Designing a minibinder against UPF0235 protein GQ558_00405

Our target is UPF0235 protein GQ558_00405, from a Thermoplasmata archaeon.

Here is its sequence: MEKTDWRAAVRAHAEDSVCIDIYVEPGASSQRIGPYDPWRQRVKVSVGSPAHDGKANREVLRAISGLLDVPVANIRILRGATTRRKTLRVDGIGLEAVIEALTETLDGEGDVPA

And here is the 65-residue minibinder we start from: DPNAAKAKAAGLTYDEYMRDQRIIAENNRSMDELDAMVEKDPKLAQNPDLVAERRSLQRTVDALQ

This is the structural model for those sequences.
């Protein structure tokens, strides 16, 4: 069921820029990227900080930065800064590289350290 | 009034901006209700009418943000 469904959450924004739709779970016991939520068409991102805290947003950006191996400064919250439904813009990376990283993360056993 | 500044920044009249914000809020609320229904009964995620409704609500929000 999860093989290629998550591609609905990613799209090219420009030549070297990609948008990723995520759903943030704040207050989690550990930091995690995944699993994909096919109903929301978003990749779940779990972080330890509570909602309303700028720390939660920073944790999300750091987690994505680590997954995609791009500087945190290349990642902006394009939509949803104050909601759990967010769209991130990631500069300095192409769509194929993002797809490769997400395939490795969301494929197999589902656990990926941030 | 911070909404007047936001409307100006968006290139909209105050009334146009407030109409868009109301529509966004209504659509987000409707999506939250659908999400709550699916959380209680996960089989509803496979109902094509509900899927289509959620996709339409999300498209409207995306178009206005």
């Amino acid at each position: 069921m999860e093989k290629t469904d998550w591609r609905a959450a990613v799209r090219a924004h420009a030549e070297d820029s990609v948008c990723i739709d995520i759903y943030v779970e704040p207050g989690a016991s550990s930091q995690r990227i995944g699993p994909y939520d096919p109903w929301r068409q978003r990749v779940k991102v779990s972080v330890g900080s509570p909602a309303h805290d700028g720390k939660a947003n920073r944790e999300v950006l750091r987690a994505i930065s680590g997954l995609l191996d791009v500087p945190v400064a290349n990642i902006r919250i394009l939509r949803g800064a104050t909601t759990r439904r967010k769209t991130l813009r990631v500069d300095g990376i192409g769509l194929e590289a993002v797809i490769e990283a997400l395939t490795e993360t969301l494929d197999g056993e589902g656990d990926v350290p941030a | 009034d911070p909404n007047a500044a936001k409307a100006k920044a968006a290139g909209l009249t105050y009334d146009e901006y407030m109409r868009d914000q109301r529509i966004i809020a209504e659509n987000n609320r409707s999506m939250d209700e659908l999400d709550a229904m699916v959380e209680k009964d996960p089989k509803l995620a496979q109902n094509p009418d509900l899927v289509a409704e959620r996709r339409s609500l999300q498209r409207t929000v995306d178009a206005l943000q």

Every structure and every effect on binding described here is computed, not measured.

We begin with V51N. Val51, on the binder's fourth helix, rests against the target's Trp39. Bearing this substitution, the binder is predicted to bind far less strongly, and no reliable bound arrangement emerges. Asparagine is close to valine in size but polar, so it probably makes a poor neighbour for the tryptophan ring. The starting sequence remains our working design, the one each new variant is built on.

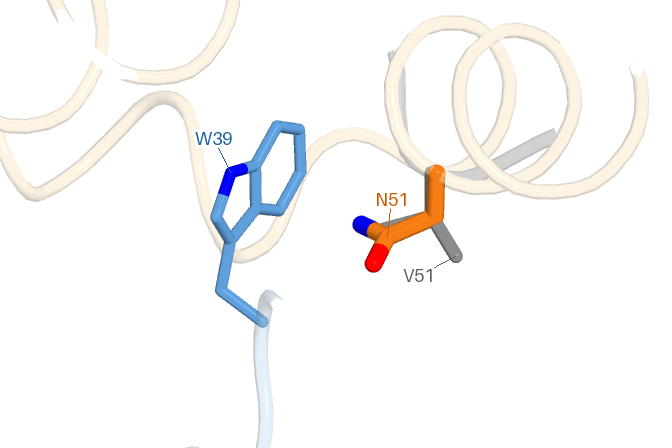
V51N laid onto the earlier pose beside the target's Trp39, with the old side chain gray, the new one orange and target residues blue. Throughout, dashed lines are the polar contacts of just the one model drawn; the text counts only contacts that most of the models share.

Next is D35L, on the second helix. The binder's Asp35 hydrogen-bonds to the target's Trp39 and lies against its Arg40, forming a salt bridge. The prediction is that D35L leaves the binder holding on far less tightly, with no dependable placement on the target. Leucine offers neither a charge nor a hydrogen-bonding group, which likely explains the loss. We keep the aspartate.

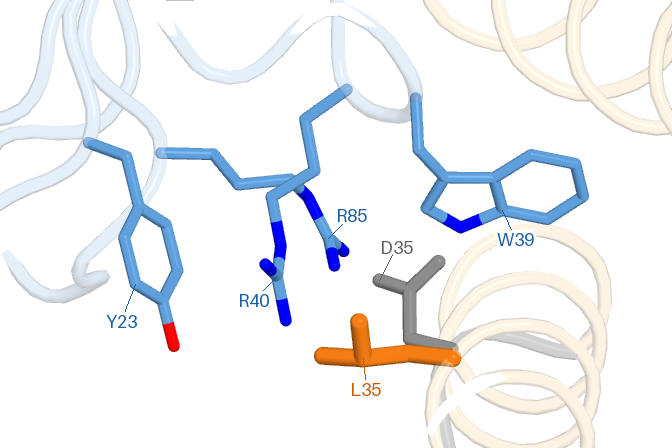
D35L laid onto the earlier pose, with the target's Tyr23, Trp39, Arg40 and Arg85.

One turn back along that helix, D32E changes an aspartate that forms a salt bridge with the target's Arg85. This variant is predicted to associate far less readily than the working design, and its position on the target becomes uncertain. Since glutamate keeps the charge and adds just one methylene, the reach of the acid seems to matter. Asp32 stays.

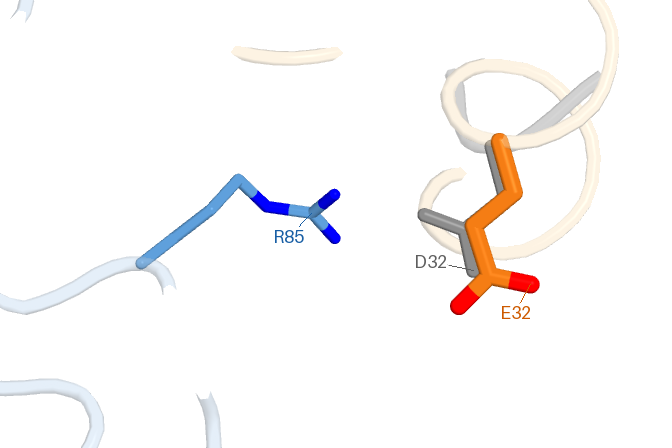
D32E laid onto the earlier pose, beside the target's Arg85.

Next door, M31Q replaces a methionine that only grazes the target's Arg85. Once it is made, the binder is expected to grip more tightly than the working design does. Gln31 now sits against Arg85, and a polar amide plausibly suits that charged neighbour better than a greasy side chain of similar length. We carry M31Q forward.

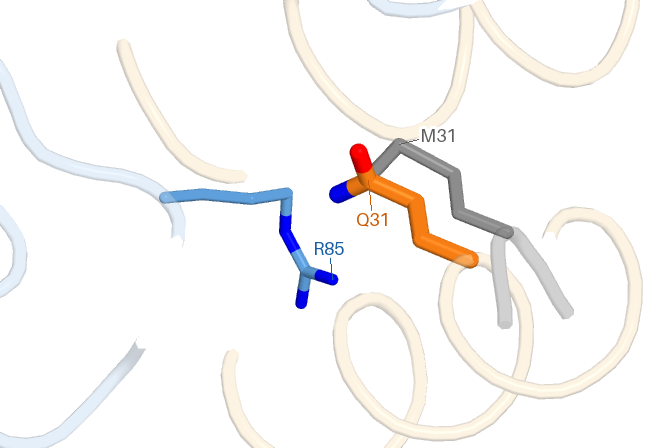
M31Q beside the target's Arg85.

M37Q makes the same exchange further along the second helix, where Met37 has no lasting contact with the target. With this substitution, the binder's predicted binding strength is about unchanged. Gln37 does not engage the target either, and although the binder's Ala45 slips away from the target's Trp39, there is little apparent cost. The benefit of glutamine seems to depend on having a partner nearby. We keep Met37.

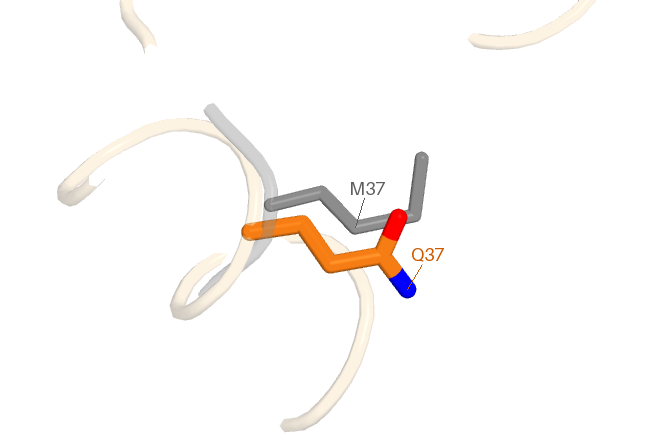
M37Q, with no target residue close enough to be drawn.

Now take M18I, earlier in the same helix, at another methionine with no steady hold on the target. In the computed result, M18I leaves the binder attached about as tightly. Isoleucine finds no partner there, so the interface presumably does not notice the exchange. The working design is unchanged.

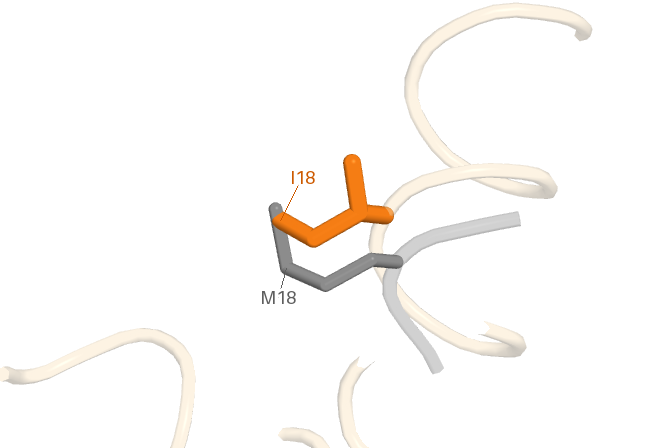
M18I, with no target residue near enough to show.

With R54Y we return to the fourth helix. The binder's Arg54 lies against the target's Trp39 and Arg40, with its positive charge close to those of Arg40 and Arg85. The variant is predicted to associate far more readily than the working design. Tyr54 keeps the contacts with Trp39 and Arg40, and elsewhere the binder gains hydrogen bonds from Gln31 to the target's Arg85 and, through backbone, between Asp62 and the target's Arg79. The likely reason is that tyrosine removes the repulsion while offering a broad, flat surface to both neighbours. R54Y joins M31Q in the working design.

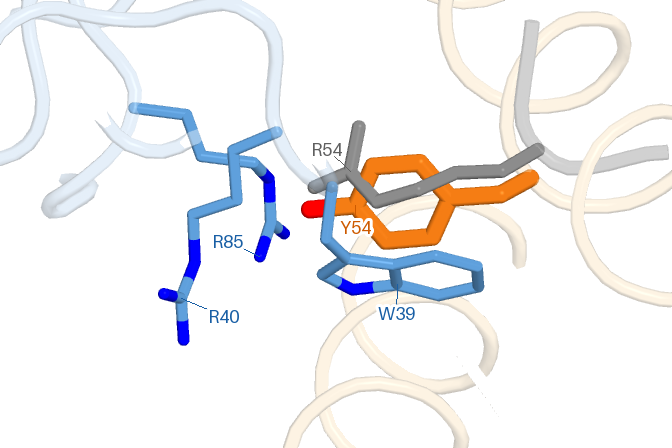
R54Y among the target's Trp39, Arg40 and Arg85.

L34V shortens a second-helix leucine that leans on the target's Trp39. With that change made, the modelled grip is far looser than the working design's. Val34 still touches Trp39, but the binder's Arg55 loses its hydrogen bond to the backbone of the target's Pro38, and the backbone bond between Asp62 and the target's Arg79 goes too. Perhaps the shorter, beta-branched valine, which is also less at home in a helix, changes how the binder is seated. We keep Leu34.

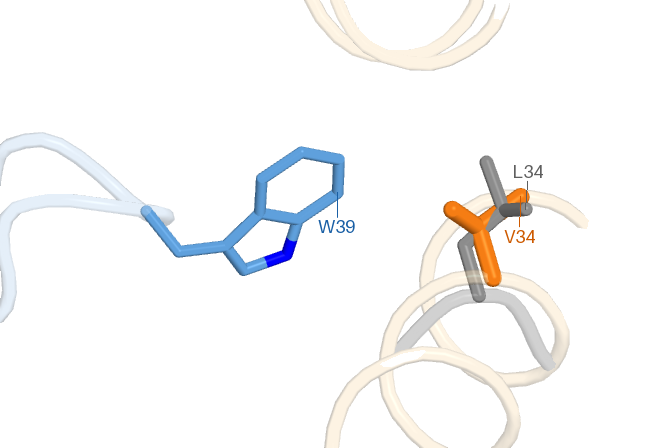
L34V beside the target's Trp39.

D32R reverses the charge of the aspartate paired with the target's Arg85. Carrying this substitution, the binder is predicted to bind less strongly. Arg32 makes no lasting contact, the backbone hydrogen bond between the binder's Asn28 and Arg85 disappears, and Asp35 no longer lies against the target's Arg40. Together with the glutamate result, this suggests a need for a precisely placed negative charge, so Asp32 remains.

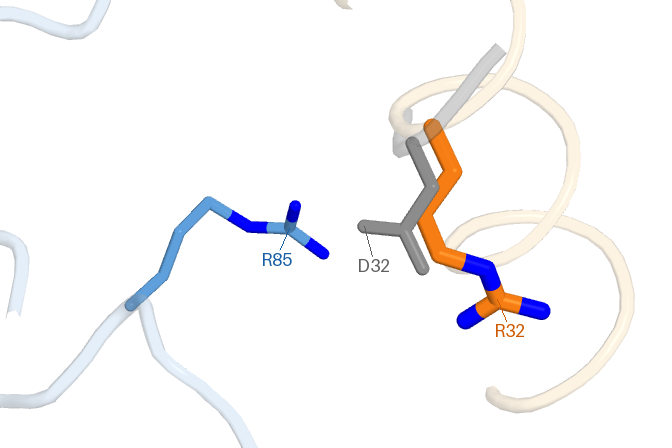
D32R beside the target's Arg85.

Near the end of the fourth helix, we try D62L. Asp62 rests against the target's Arg79 and shares a backbone hydrogen bond with it. By prediction, D62L leaves the binder far less tightly bound, and no trustworthy complex emerges. A backbone bond need not depend on the side chain, so the contacts explain this only partly; the acid may also help by attracting the arginine. We keep Asp62.

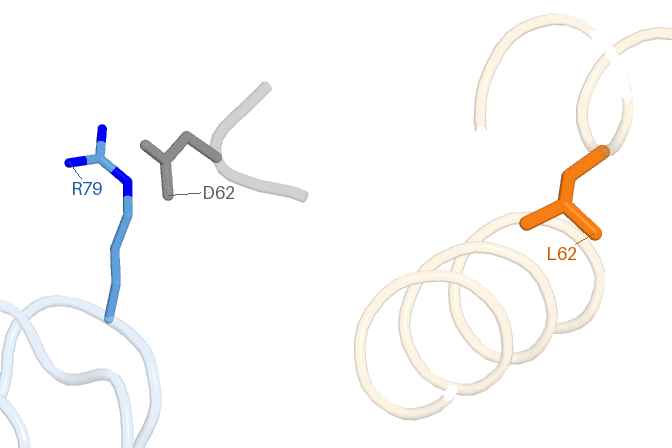
D62L laid onto the earlier pose, beside the target's Arg79.

Y54F removes only the hydroxyl from the tyrosine that lies against the target's Trp39 and Arg40. This variant is expected to associate far less readily than the working design, and it cannot be placed with confidence. So a neutral aromatic ring is apparently not enough. The hydroxyl may suit the polar surroundings of the target's arginines, though no specific hydrogen bond is seen that would account for it. Tyr54 stays.

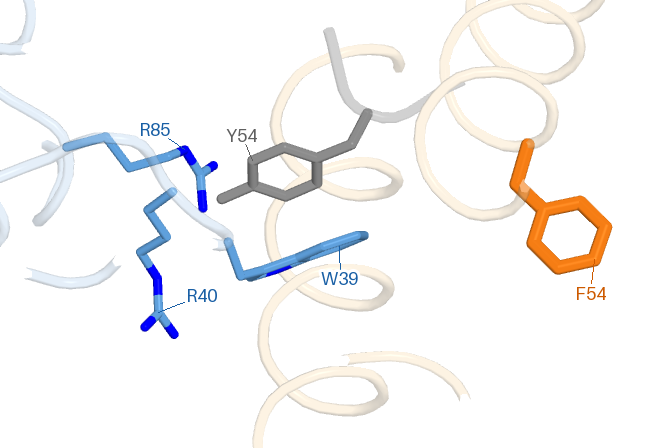
Y54F laid onto the earlier pose, with the target's Trp39, Arg40 and Arg85.

Q65S alters the binder's terminal residue, a loop glutamine that touches the target's Arg79 and hydrogen-bonds to the backbone of its Gly80. Once serine is in place, the binder is predicted to grip far more loosely, without a well-defined bound position. Serine can form hydrogen bonds too, but it is probably too short to reach Gly80 while lying along Arg79. We retain Gln65.

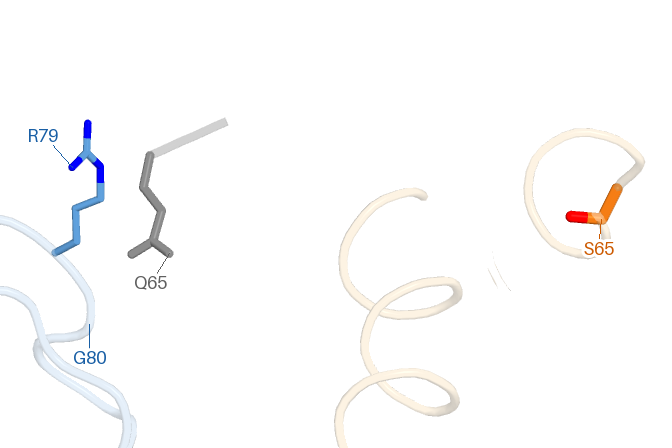
Q65S laid onto the earlier pose, with the target's Arg79 and Gly80.

Now consider L50M. Leu50, on the fourth helix, is another of the binder's residues around the target's Trp39. Bearing methionine here, the binder has about the same computed binding strength. Met50 also rests on Trp39, so one flexible nonpolar side chain seems able to stand in for another. With nothing clearly gained, we keep leucine.

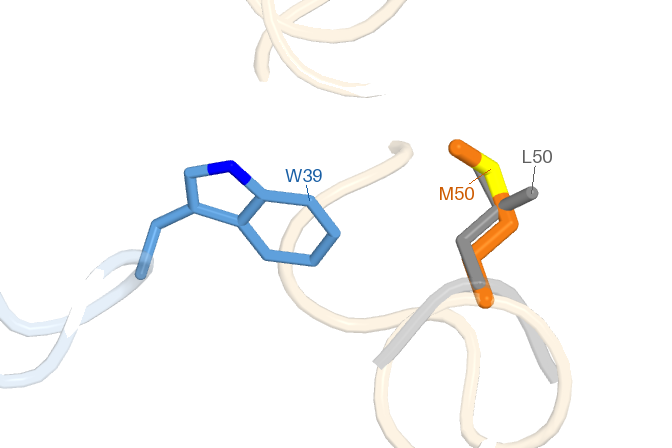
L50M beside the target's Trp39.

L50F puts an aromatic ring in place of that same leucine against Trp39. The expectation from the model is that L50F leaves the binder just about as tightly bound. Phe50 maintains the tryptophan contact, while the binder's Asp35 stops resting against the target's Arg40. There appears to be room for a ring but no net reward for it, and Leu50 stays.

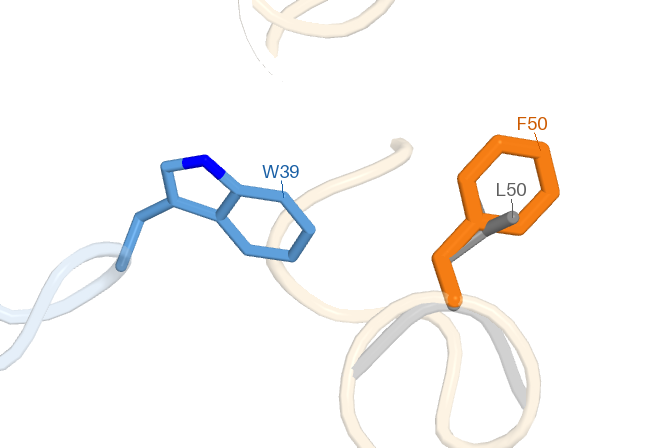
L50F beside the target's Trp39.

On the third helix, A45F enlarges a small alanine that also touches the target's Trp39. The variant is predicted to associate less readily than the working design. Phe45 reaches the target's Pro38 as well as Trp39, so the contacts alone do not explain the decline. The ring may crowd this target loop, a reminder that touching more need not mean fitting better. We keep Ala45.

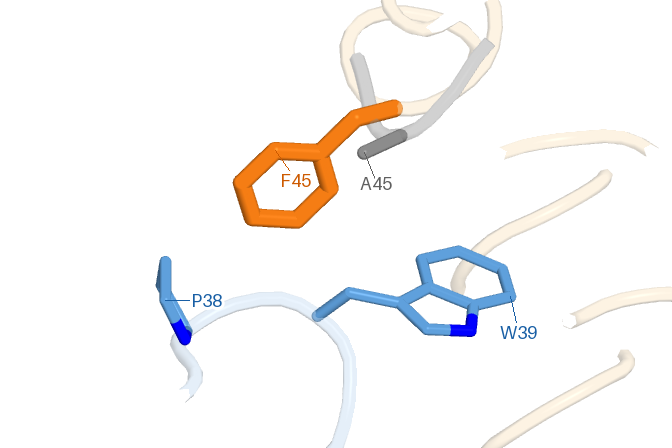
A45F with the target's Pro38 and Trp39.

D32L swaps the aspartate that bridges to the target's Arg85 for a nonpolar side chain of similar shape. With this done, the binder is expected to grip far more loosely than the working design. Leu32 scarcely reaches Arg85, and Asp35 loses its close fit against the target's Arg40. A longer acid, a base and a hydrophobic residue have all fallen short here, suggesting that both charge and length count. Asp32 is retained.

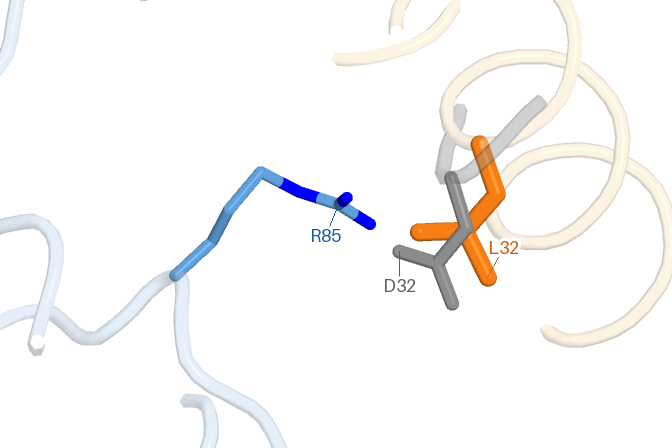
D32L beside the target's Arg85.

D62H revisits the aspartate that lies against the target's Arg79 and shares a backbone hydrogen bond with it. With histidine there, the binder is predicted to bind far less strongly. His62 has no steady partner, the binder shifts on the target, and its Gln58 loses a hydrogen bond to the target's Arg42. Like leucine, histidine removes a small acid, which may be what holds this end of the helix near Arg79. We stay with Asp62.

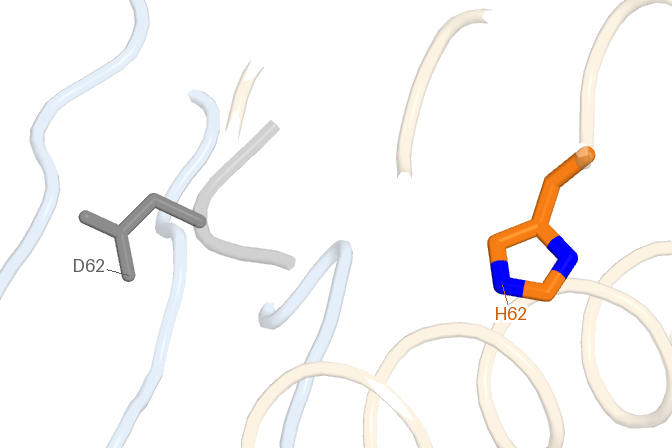
D62H, with the old binder laid onto the new pose and no target residue close enough to be drawn.

L50Y replaces the leucine beside the target's Trp39 with a ring carrying a hydroxyl. As modelled, L50Y leaves the binder holding on about as tightly. Tyr50 sits against Trp39 and, as with phenylalanine, Asp35 no longer rests on the target's Arg40. This position seems to ask only for a sizeable side chain with some nonpolar surface. Leucine stays.

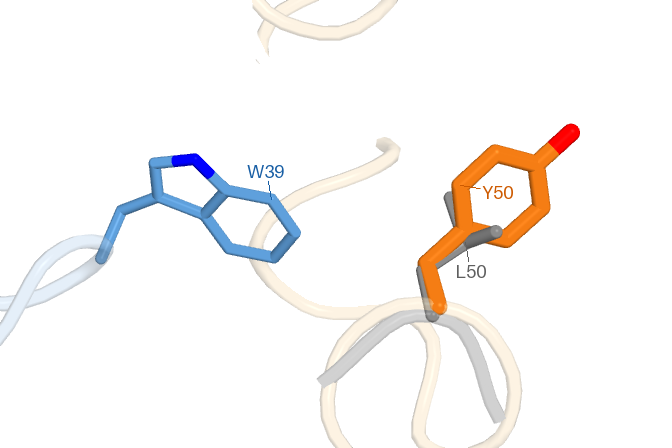
L50Y beside the target's Trp39.

The best design overall, then, carries M31Q/R54Y. It has a confidently modelled interface and is predicted to bind far more strongly than the starting design.

Here is its sequence: DPNAAKAKAAGLTYDEYMRDQRIIAENNRSQDELDAMVEKDPKLAQNPDLVAEYRSLQRTVDALQ

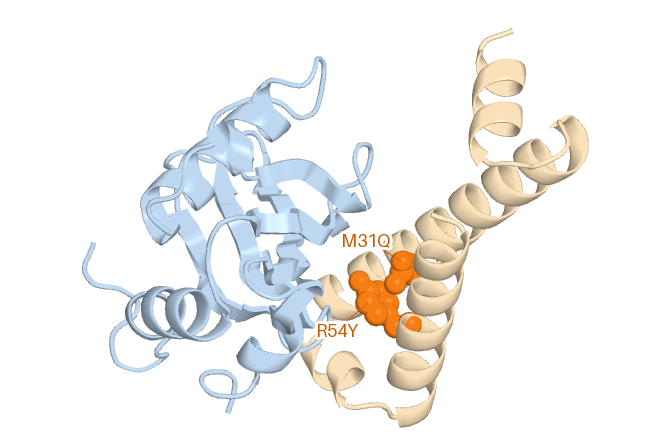
The whole final complex, with the target pale blue, the binder pale orange and the side chains changed by M31Q/R54Y as orange spheres.

So what does this target want from a binder? The predictions favor a largely nonpolar cradle for its loop residue Trp39, built from the binder's Leu34, Val38, Ala45, Leu50, Val51 and Tyr54. Position 50 accepts methionine or an aromatic ring, but 34 prefers leucine to valine, 45 does better small, and 51 does better nonpolar.

Around the target's Arg40 and Arg85, they favor acids and neutral polar groups: aspartate at binder positions 32 and 35, glutamine at 31 and tyrosine, hydroxyl included, at 54. Near the target's Arg79 and Gly80, they favor aspartate at 62 and the long reach of glutamine at 65. The binder's Asn28, Arg55 and Gln58 add hydrogen bonds, although these, like Val38, are never varied here.

The predictions argue against putting positive charge beside the target's arginines, or trading the acids that face them for greasy side chains. They also counsel care with substitutions that look conservative, because at this interface one methylene or one hydroxyl can make a large difference to predicted binding.